Engineer: The target is a bacterial DUF5678 domain-containing protein.

Target sequence: MSKKELFEKNLVLTTEFSRYVLEHPEVAEQIPKDAVVVILPEYDQEIAGENLKVAEARREKNQPMILVRVKRLAPPRKSRLIRPIVEMVPA

Starting nanobody, numbered sequentially along the chain: EVQLVESGGGLVQPGGSLRLSCAASGSISSIFFMAWYRQAPGKGRELVAGITEDGDIYYADSVKGRFTISRDNAKNTLYLQMNSLRPEDTAVYYCAFFLSPDGSYIFVFYWGQGTLVTVSS

Predicted starting complex, target first:
Amino acid sequence: MSKKELFEKNLVLTTEFSRYVLEHPEVAEQIPKDAVVVILPEYDQEIAGENLKVAEARREKNQPMILVRVKRLAPPRKSRLIRPIVEMVPA
Amino acid sequence: EVQLVESGGGLVQPGGSLRLSCAASGSISSIFFMAWYRQAPGKGRELVAGITEDGDIYYADSVKGRFTISRDNAKNTLYLQMNSLRPEDTAVYYCAFFLSPDGSYIFVFYWGQGTLVTVSS
């Protein structure tokens, strides 16, 4: 997996984790200052393995670490159009 | 190293307004979300408002319609406009940024030092 591809897949996971944290105050309120967050998708061991490897190599002494184990992602969001009117224009 | 500095707190009467600012400095590659928390004496931290990188915004029910979160991405600065302030809004307000400092997949929550907001008649 390329470095760019790995970053892009982690961007999705990080964005979804950020939304989860904002929607779940109990989680947000427990996050320690300066915590390294490591997202471990159980459905993609290549990403999970690489994320843990990089986090362990770069974690500073006394830096807290949070492991976020993800069994699955919810389905992609459906269309945000609410009851659109679809009109055909003949050629 | 990333530093967050809050400003704009102070003493205000009920019904008044304050605007909080939080400037992030240091090595910053990507910011994934920014948030305001508050903590009143003897209570736990409460998430007040947040904004994600792609622009989704969240407010606690207790502040909806009164507080507005906004950002200036060019300055890595987060704002909280607080209107119609009430005594129960009295707290130390903290900003927090979830970000990558160096473009790797190391992601860290950074917190500021806090700014005190007191709403009292």
């Amino acid at each position: 997996m390329s470095k760019k591809e790995l970053f892009e897949k982690n961007l999705v996971l990080t964005t979804e984790f950020s939304r989860y944290v904002l929607e779940h105050p109990e989680v947000a309120e427990q996050i320690p200052k300066d915590a390294v967050v490591v997202i471990l998708p159980e459905y993609d061991q290549e990403i999970a393995g690489e994320n843990l490897k990089v986090a362990e190599a770069r974690r500073e002494k006394n830096q807290p670490m949070i492991l976020v184990r993800v069994k699955r992602l919810a389905p992609p969001r459906k269309s945000r159009l609410i009851r659109p009117i679809v009109e055909m224009v003949p050629a | 190293e990333v530093q967050l500095v809050e400003s704009g707190g102070g003493l205000v009467q009920p019904g008044g307004s304050l605007r909080l600012s939080c400037a992030a400095s240091g090595s910053i590659s990507s910011i994934f979300f920014m948030a305001w928390y508050r903590q009143a004496p003897g209570k736990g931290r409460e998430l007040v408002a947040g904004i994600t990188e792609d622009g989704d915004i969240y407010y606690a029910d207790s502040v909806k319609g009164r507080f507005t979160i906004s950002r200036d991405n060019a300055k890595n600065t987060l704002y909280l406009q607080m209107n119609s302030l009430r005594p129960e809004d009295t707290a130390v307000y903290y900003c927090a940024f979830f970000l990558s400092p160096d473009g790797s997949y190391i992601f860290v929550f950074y917190w500021g030092q806090g700014t005190l907001v007191t709403v009292s008649s």

Analyst: Every structure and binding effect discussed here is computed, and none is measured.

Engineer: The first step is Y58S in the binder's CDR2, where the tyrosine rests against target L22. Would it bind better or worse than the starting design, our reference?

Analyst: Neither; the prediction is about the same, so the reference stays. Serine still reaches L22, which suggests the aromatic ring is dispensable here.

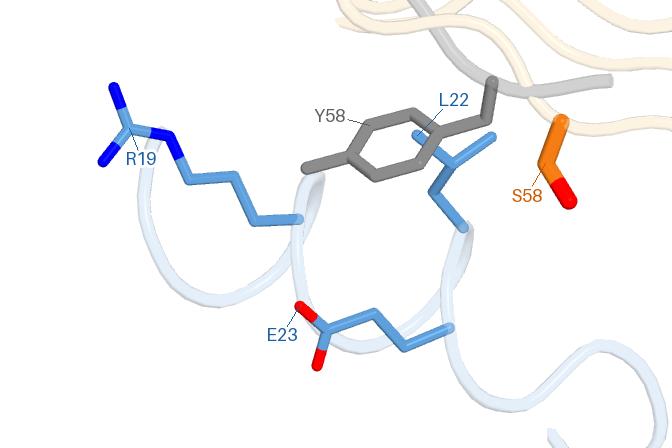
Y58S near target R19, L22 and E23, with the old side chain gray, the new one orange and target residues blue. Throughout, dashed lines are the polar contacts of just the one model drawn; a bond that most other predictions lack is treated as absent in the text.

Engineer: Next come G50K in CDR2 and G103N in CDR3. These glycines only graze target L22 and F7, respectively. Would this variant be preferred?

Analyst: No, the reference is predicted to bind better. The variant cannot be placed reliably, so there are no contacts to explain the loss, and neither mutation can be singled out.

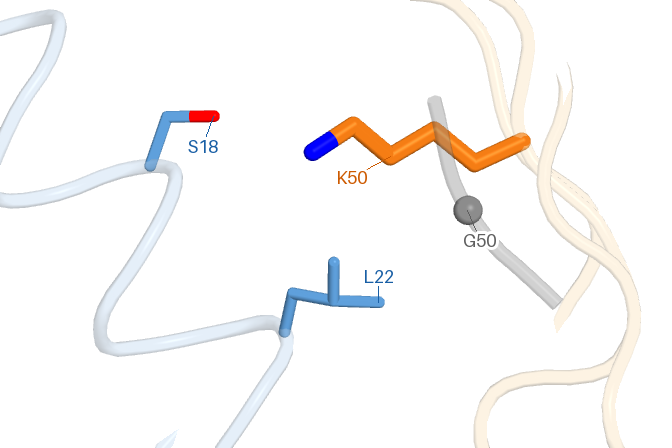
G50K with target S18 and L22.

Engineer: Now Y58K comes with F107L. Binder Y58 contacts target L22, while F107 in CDR3 lies against target T14 and forms a backbone hydrogen bond with V37. Is the pair likely to strengthen binding?

Analyst: Yes, it is predicted to, and it becomes the reference. Both new residues keep the old contacts. Elsewhere, binder Y110 gains target D34 and W111 gains A28, while binder F32 leaves L11 and Y37 loses its hydrogen bond to A28. The interface may settle into a better fit, but neither mutation can take the credit alone.

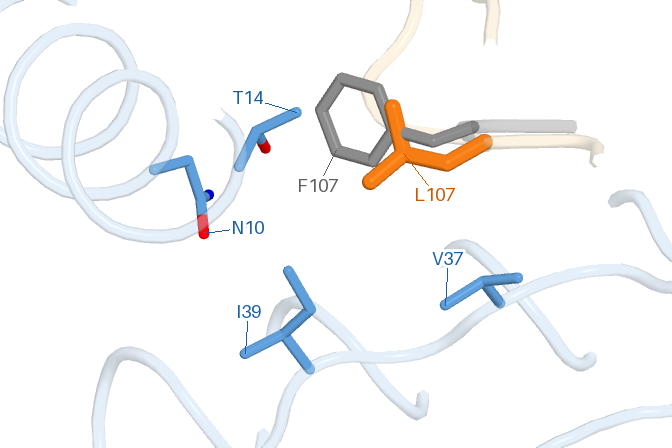
F107L with target N10, T14, V37 and I39.

Engineer: Binder F33 in CDR1 covers target V21 and L22. Does F33I outperform the reference?

Analyst: No, it is predicted to underperform. Isoleucine keeps both partners and adds target S18, but binder F98 loses target T14. A flat ring may cover this hydrophobic stretch of helix better than a branched side chain.

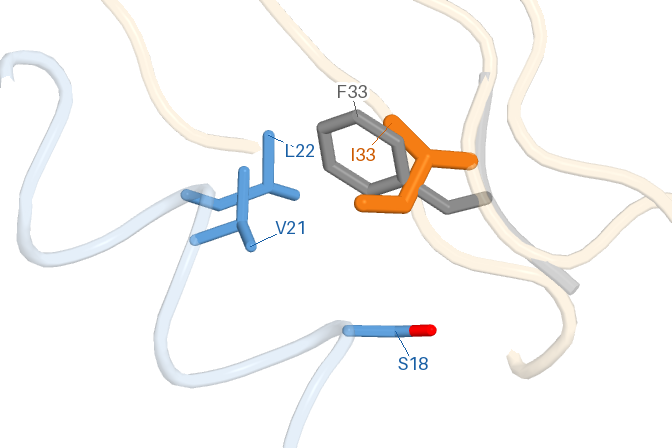
F33I with target S18, V21 and L22.

Engineer: Its neighbor F32 sits against target T14. Would F32L bind better or worse?

Analyst: About the same in the prediction, so F32 stays. Leucine keeps T14, and a smaller hydrophobic group seems sufficient. Binder F98 loses T14 here too, so that loss alone is unlikely to explain the previous step.

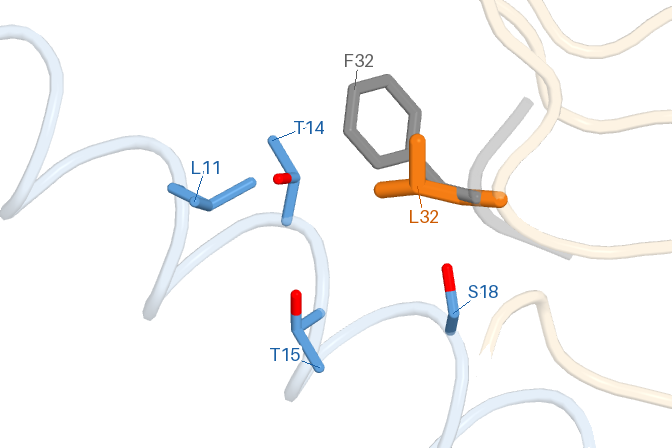
F32L with target L11, T14, T15 and S18.

Engineer: Binder F109 in CDR3 leans on target I31, and its backbone hydrogen-bonds to those of D34 and A35. Would F109L be preferred?

Analyst: No, the reference is expected to bind better. Leucine touches target A28 and I31, but the backbone bonds disappear, and binder I106 loses target R58. The ring probably helps hold CDR3 in line with the target's strand.

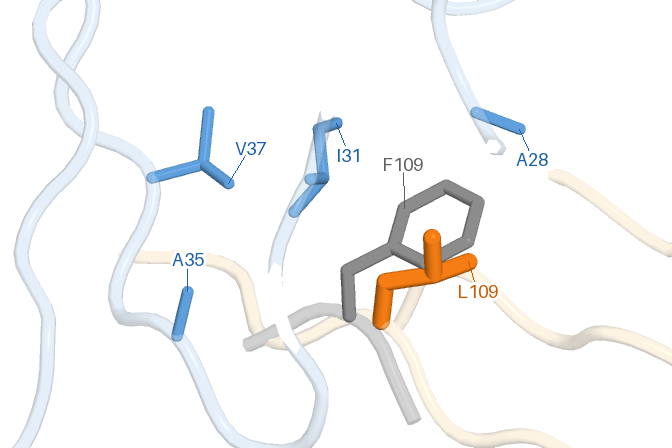
F109L with target A28, I31, A35 and V37.

Engineer: Back at binder G50, which only brushes target L22, is G50I likely to strengthen binding?

Analyst: No, it is predicted to weaken it. Isoleucine reaches target V21 and L22, but binder F33 loses L22. The added bulk may displace a useful neighbor.

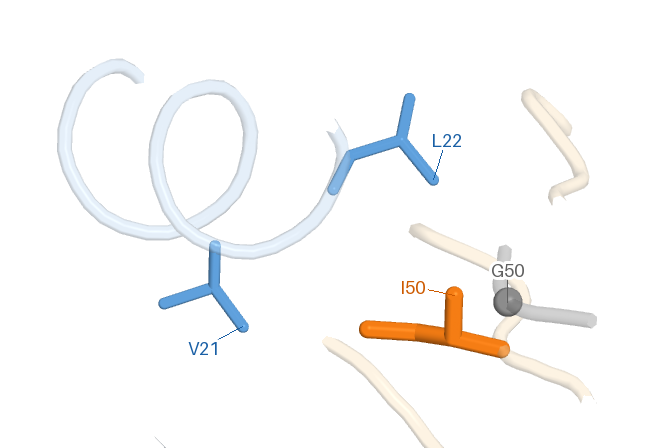
G50I with target V21 and L22.

Engineer: Binder S104 in CDR3 makes only glancing contact with target R58. Does S104Y outperform the reference?

Analyst: Yes, it outperforms in the prediction and becomes the new reference. Tyrosine lies against target F7, although binder T52 loses L22. The likely benefit is an aromatic contact with a helix residue that serine did not engage.

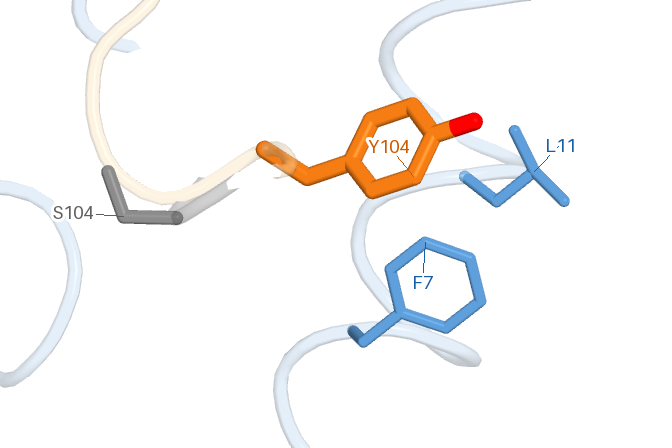
S104Y with target F7 and L11, the old binder laid onto the new pose.

Engineer: In this reference, binder Y105 just skims target K3 and V54. Would Y105F bind better or worse?

Analyst: Neither; computed binding is about the same, and Y105 stays. Without the hydroxyl, the ring settles against target F7, N10 and T14. These contacts do not explain why there is no gain.

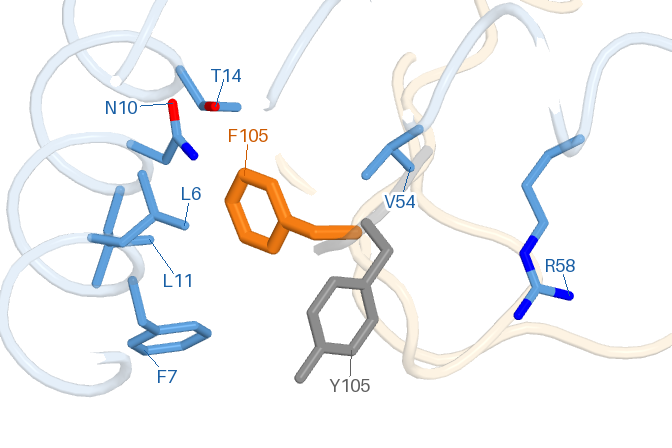
Y105F with target L6, F7, N10, L11, T14, V54 and R58.

Engineer: Would G50V be preferred over the binder's glycine, with its faint contact to target L22?

Analyst: No; neither is predicted to bind better, so glycine remains. Valine meets L22 and binder F32 gains target T15 and S18, but binder D54 loses its salt bridge to target R19. Valine, a little smaller than isoleucine, may just fit, with gains and losses canceling.

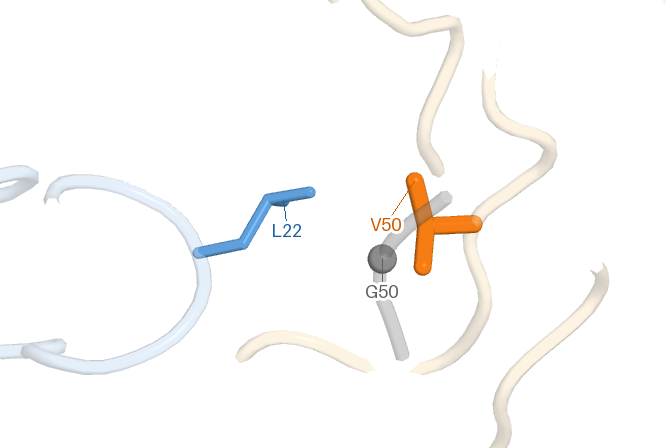
G50V with target L22.

Engineer: The next step pairs D102Q and V108P in CDR3. Binder D102 forms a salt bridge with target R58, and V108 lies along target D34 and V36. Is this likely to strengthen binding?

Analyst: No, predicted binding is far weaker, and the variant has no dependable placement. Glutamine removes the charge, while proline constrains the backbone between binder L107 and F109, which pair with the target's strand. Distorting that pairing is a plausible cause, but the mutations are not separated.

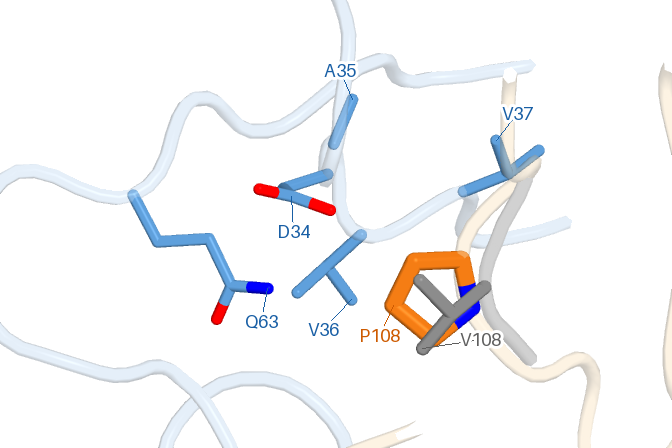
V108P with target D34, A35, V36, V37 and Q63.

Engineer: Now take F33L with G50F. Binder F33 currently spans target S18, V21 and L22, and G50 hardly reaches L22. Does this variant outperform the reference?

Analyst: No, it is predicted to underperform by a wide margin. Both new side chains contact only L22. Binder K58 loses that residue, and the bridge from binder D54 to target R19 breaks. Moving the ring to position 50 may crowd L22, though either mutation could be responsible.

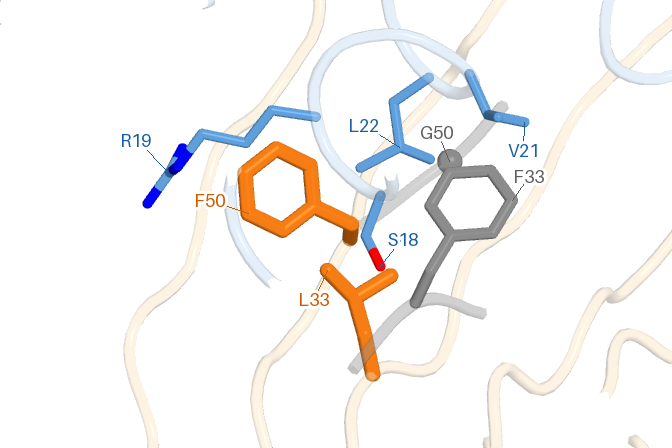
F33L and G50F with target S18, R19, V21 and L22.

Engineer: D102E lengthens the binder acid that bridges to target R58. Would it bind better or worse?

Analyst: Neither; the predictions are about level, so aspartate stays. Glutamate loses the bridge and only grazes R58. That suggests this salt bridge contributes little on balance.

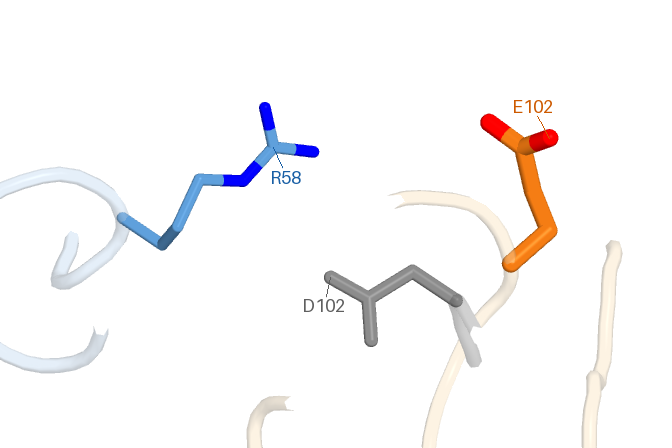
D102E with target R58.

Engineer: Binder F98 in CDR3 nestles against target T14, F17 and V37. Would F98I be preferred?

Analyst: No, the reference is predicted to bind far better. Isoleucine keeps F17 and picks up V21, but gives up T14 and V37. The ring apparently spans the space between the target's helix and strand, which a shorter side chain cannot do.

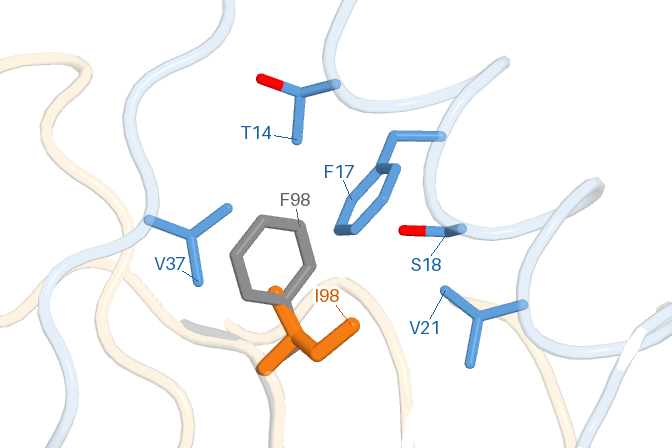
F98I with target T14, F17, S18, V21 and V37.

Engineer: Next is Y104N with Y105F. Binder Y104 contacts target F7, while Y105 lightly touches K3 and V54. Is the pair likely to strengthen binding?

Analyst: No, it is predicted to be neutral and is not kept. Asparagine leaves F7 and merely brushes target V54 and R58, while F105 covers F7, N10 and L11. Perhaps either position can supply the ring for F7, which would also fit Y105F adding nothing while Y104 is present.

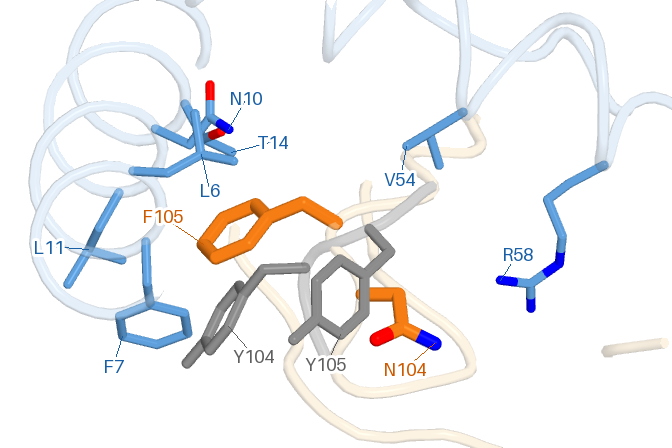
Y104N and Y105F with target L6, F7, N10, L11, T14, V54 and R58.

Engineer: F33Y adds a hydroxyl to the binder ring lying over target S18, V21 and L22. Does it outperform the reference?

Analyst: Yes, it is predicted to outperform, and it becomes the reference. Tyrosine retains V21 and L22. Binder T52 regains L22, and binder Y37 now contacts target P25 and hydrogen-bonds to its backbone. The hydroxyl has no evident bonding partner, so the gain may come from keeping the ring while its neighbors seat better.

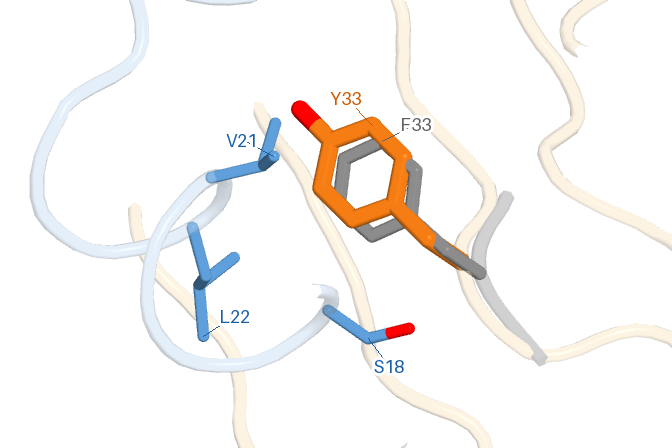
F33Y with target S18, V21 and L22.

Engineer: With Y33 in place, binder F98 still touches target T14, F17 and V37. Would F98I bind better or worse in this setting?

Analyst: Far worse, according to the prediction. Isoleucine again contacts F17 and V21 while abandoning T14 and V37. The same result in both backgrounds supports the idea that the ring anchors the interface.

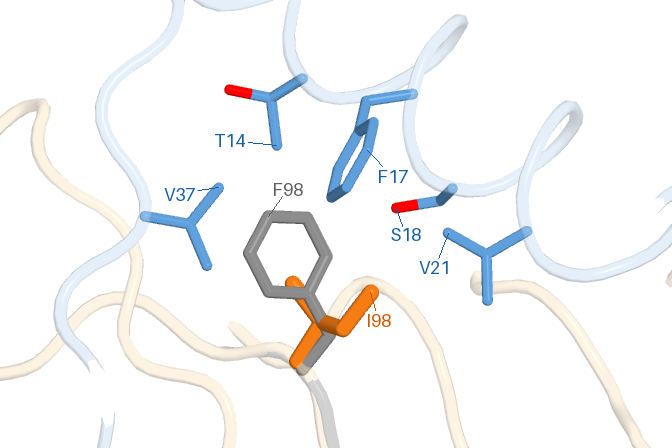
F98I in the Y33 background, with target T14, F17, S18, V21 and V37.

Engineer: Binder D56 in CDR2 now has only marginal contact with target L22. Would D56I be preferred?

Analyst: No; neither is expected to bind better, so D56 stays. Isoleucine lies against target R19 and L22, and binder K58 gains a salt bridge to target E23, but binder Y37 loses its hydrogen bond to P25. These changes may offset each other.

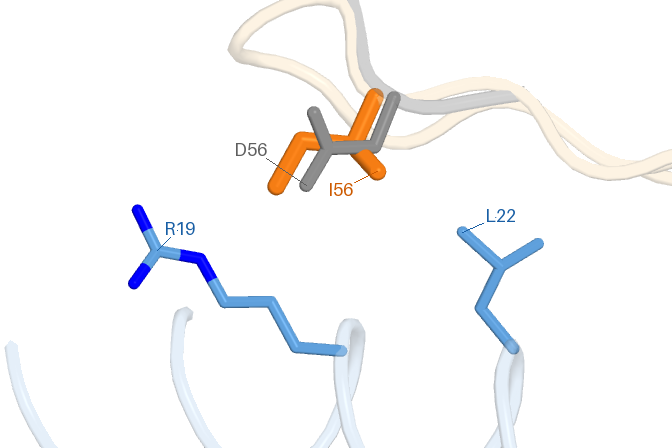
D56I with target R19 and L22.

Engineer: Which design comes out best overall?

Analyst: The one carrying F33Y, Y58K, S104Y and F107L. It is predicted to bind far better than the start, with a confidently modelled interface.

Final sequence: EVQLVESGGGLVQPGGSLRLSCAASGSISSIFYMAWYRQAPGKGRELVAGITEDGDIKYADSVKGRFTISRDNAKNTLYLQMNSLRPEDTAVYYCAFFLSPDGYYILVFYWGQGTLVTVSS

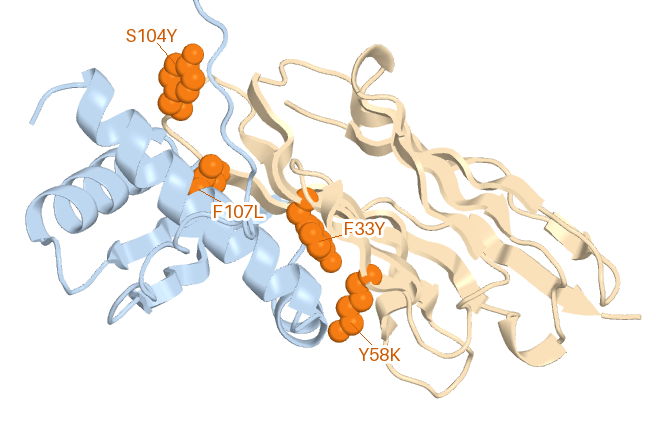
The final complex, with the target pale blue, the binder pale orange and side chains that differ from the start as orange spheres.

Engineer: What does this target want from a binder?

Analyst: The predictions favor aromatic rings on its hydrophobic surface: binder F98 across target T14, F17 and V37, F109 against A28 and I31, Y33 over V21 and L22, and a ring such as Y104 on F7. They also favor keeping the backbones of binder L107 and F109 paired with target D34, A35 and V37. K58 and L107 are supported only as a pair.

Binder positions 32, 56, 58, 102 and 105 tolerate the substitutions seen here, and individual salt bridges appear less important than the rings. The predictions argue against replacing the rings at 33, 98 or 109 with aliphatic side chains, against anything larger than valine at 50 and, less certainly, against proline in the strand-pairing stretch of CDR3.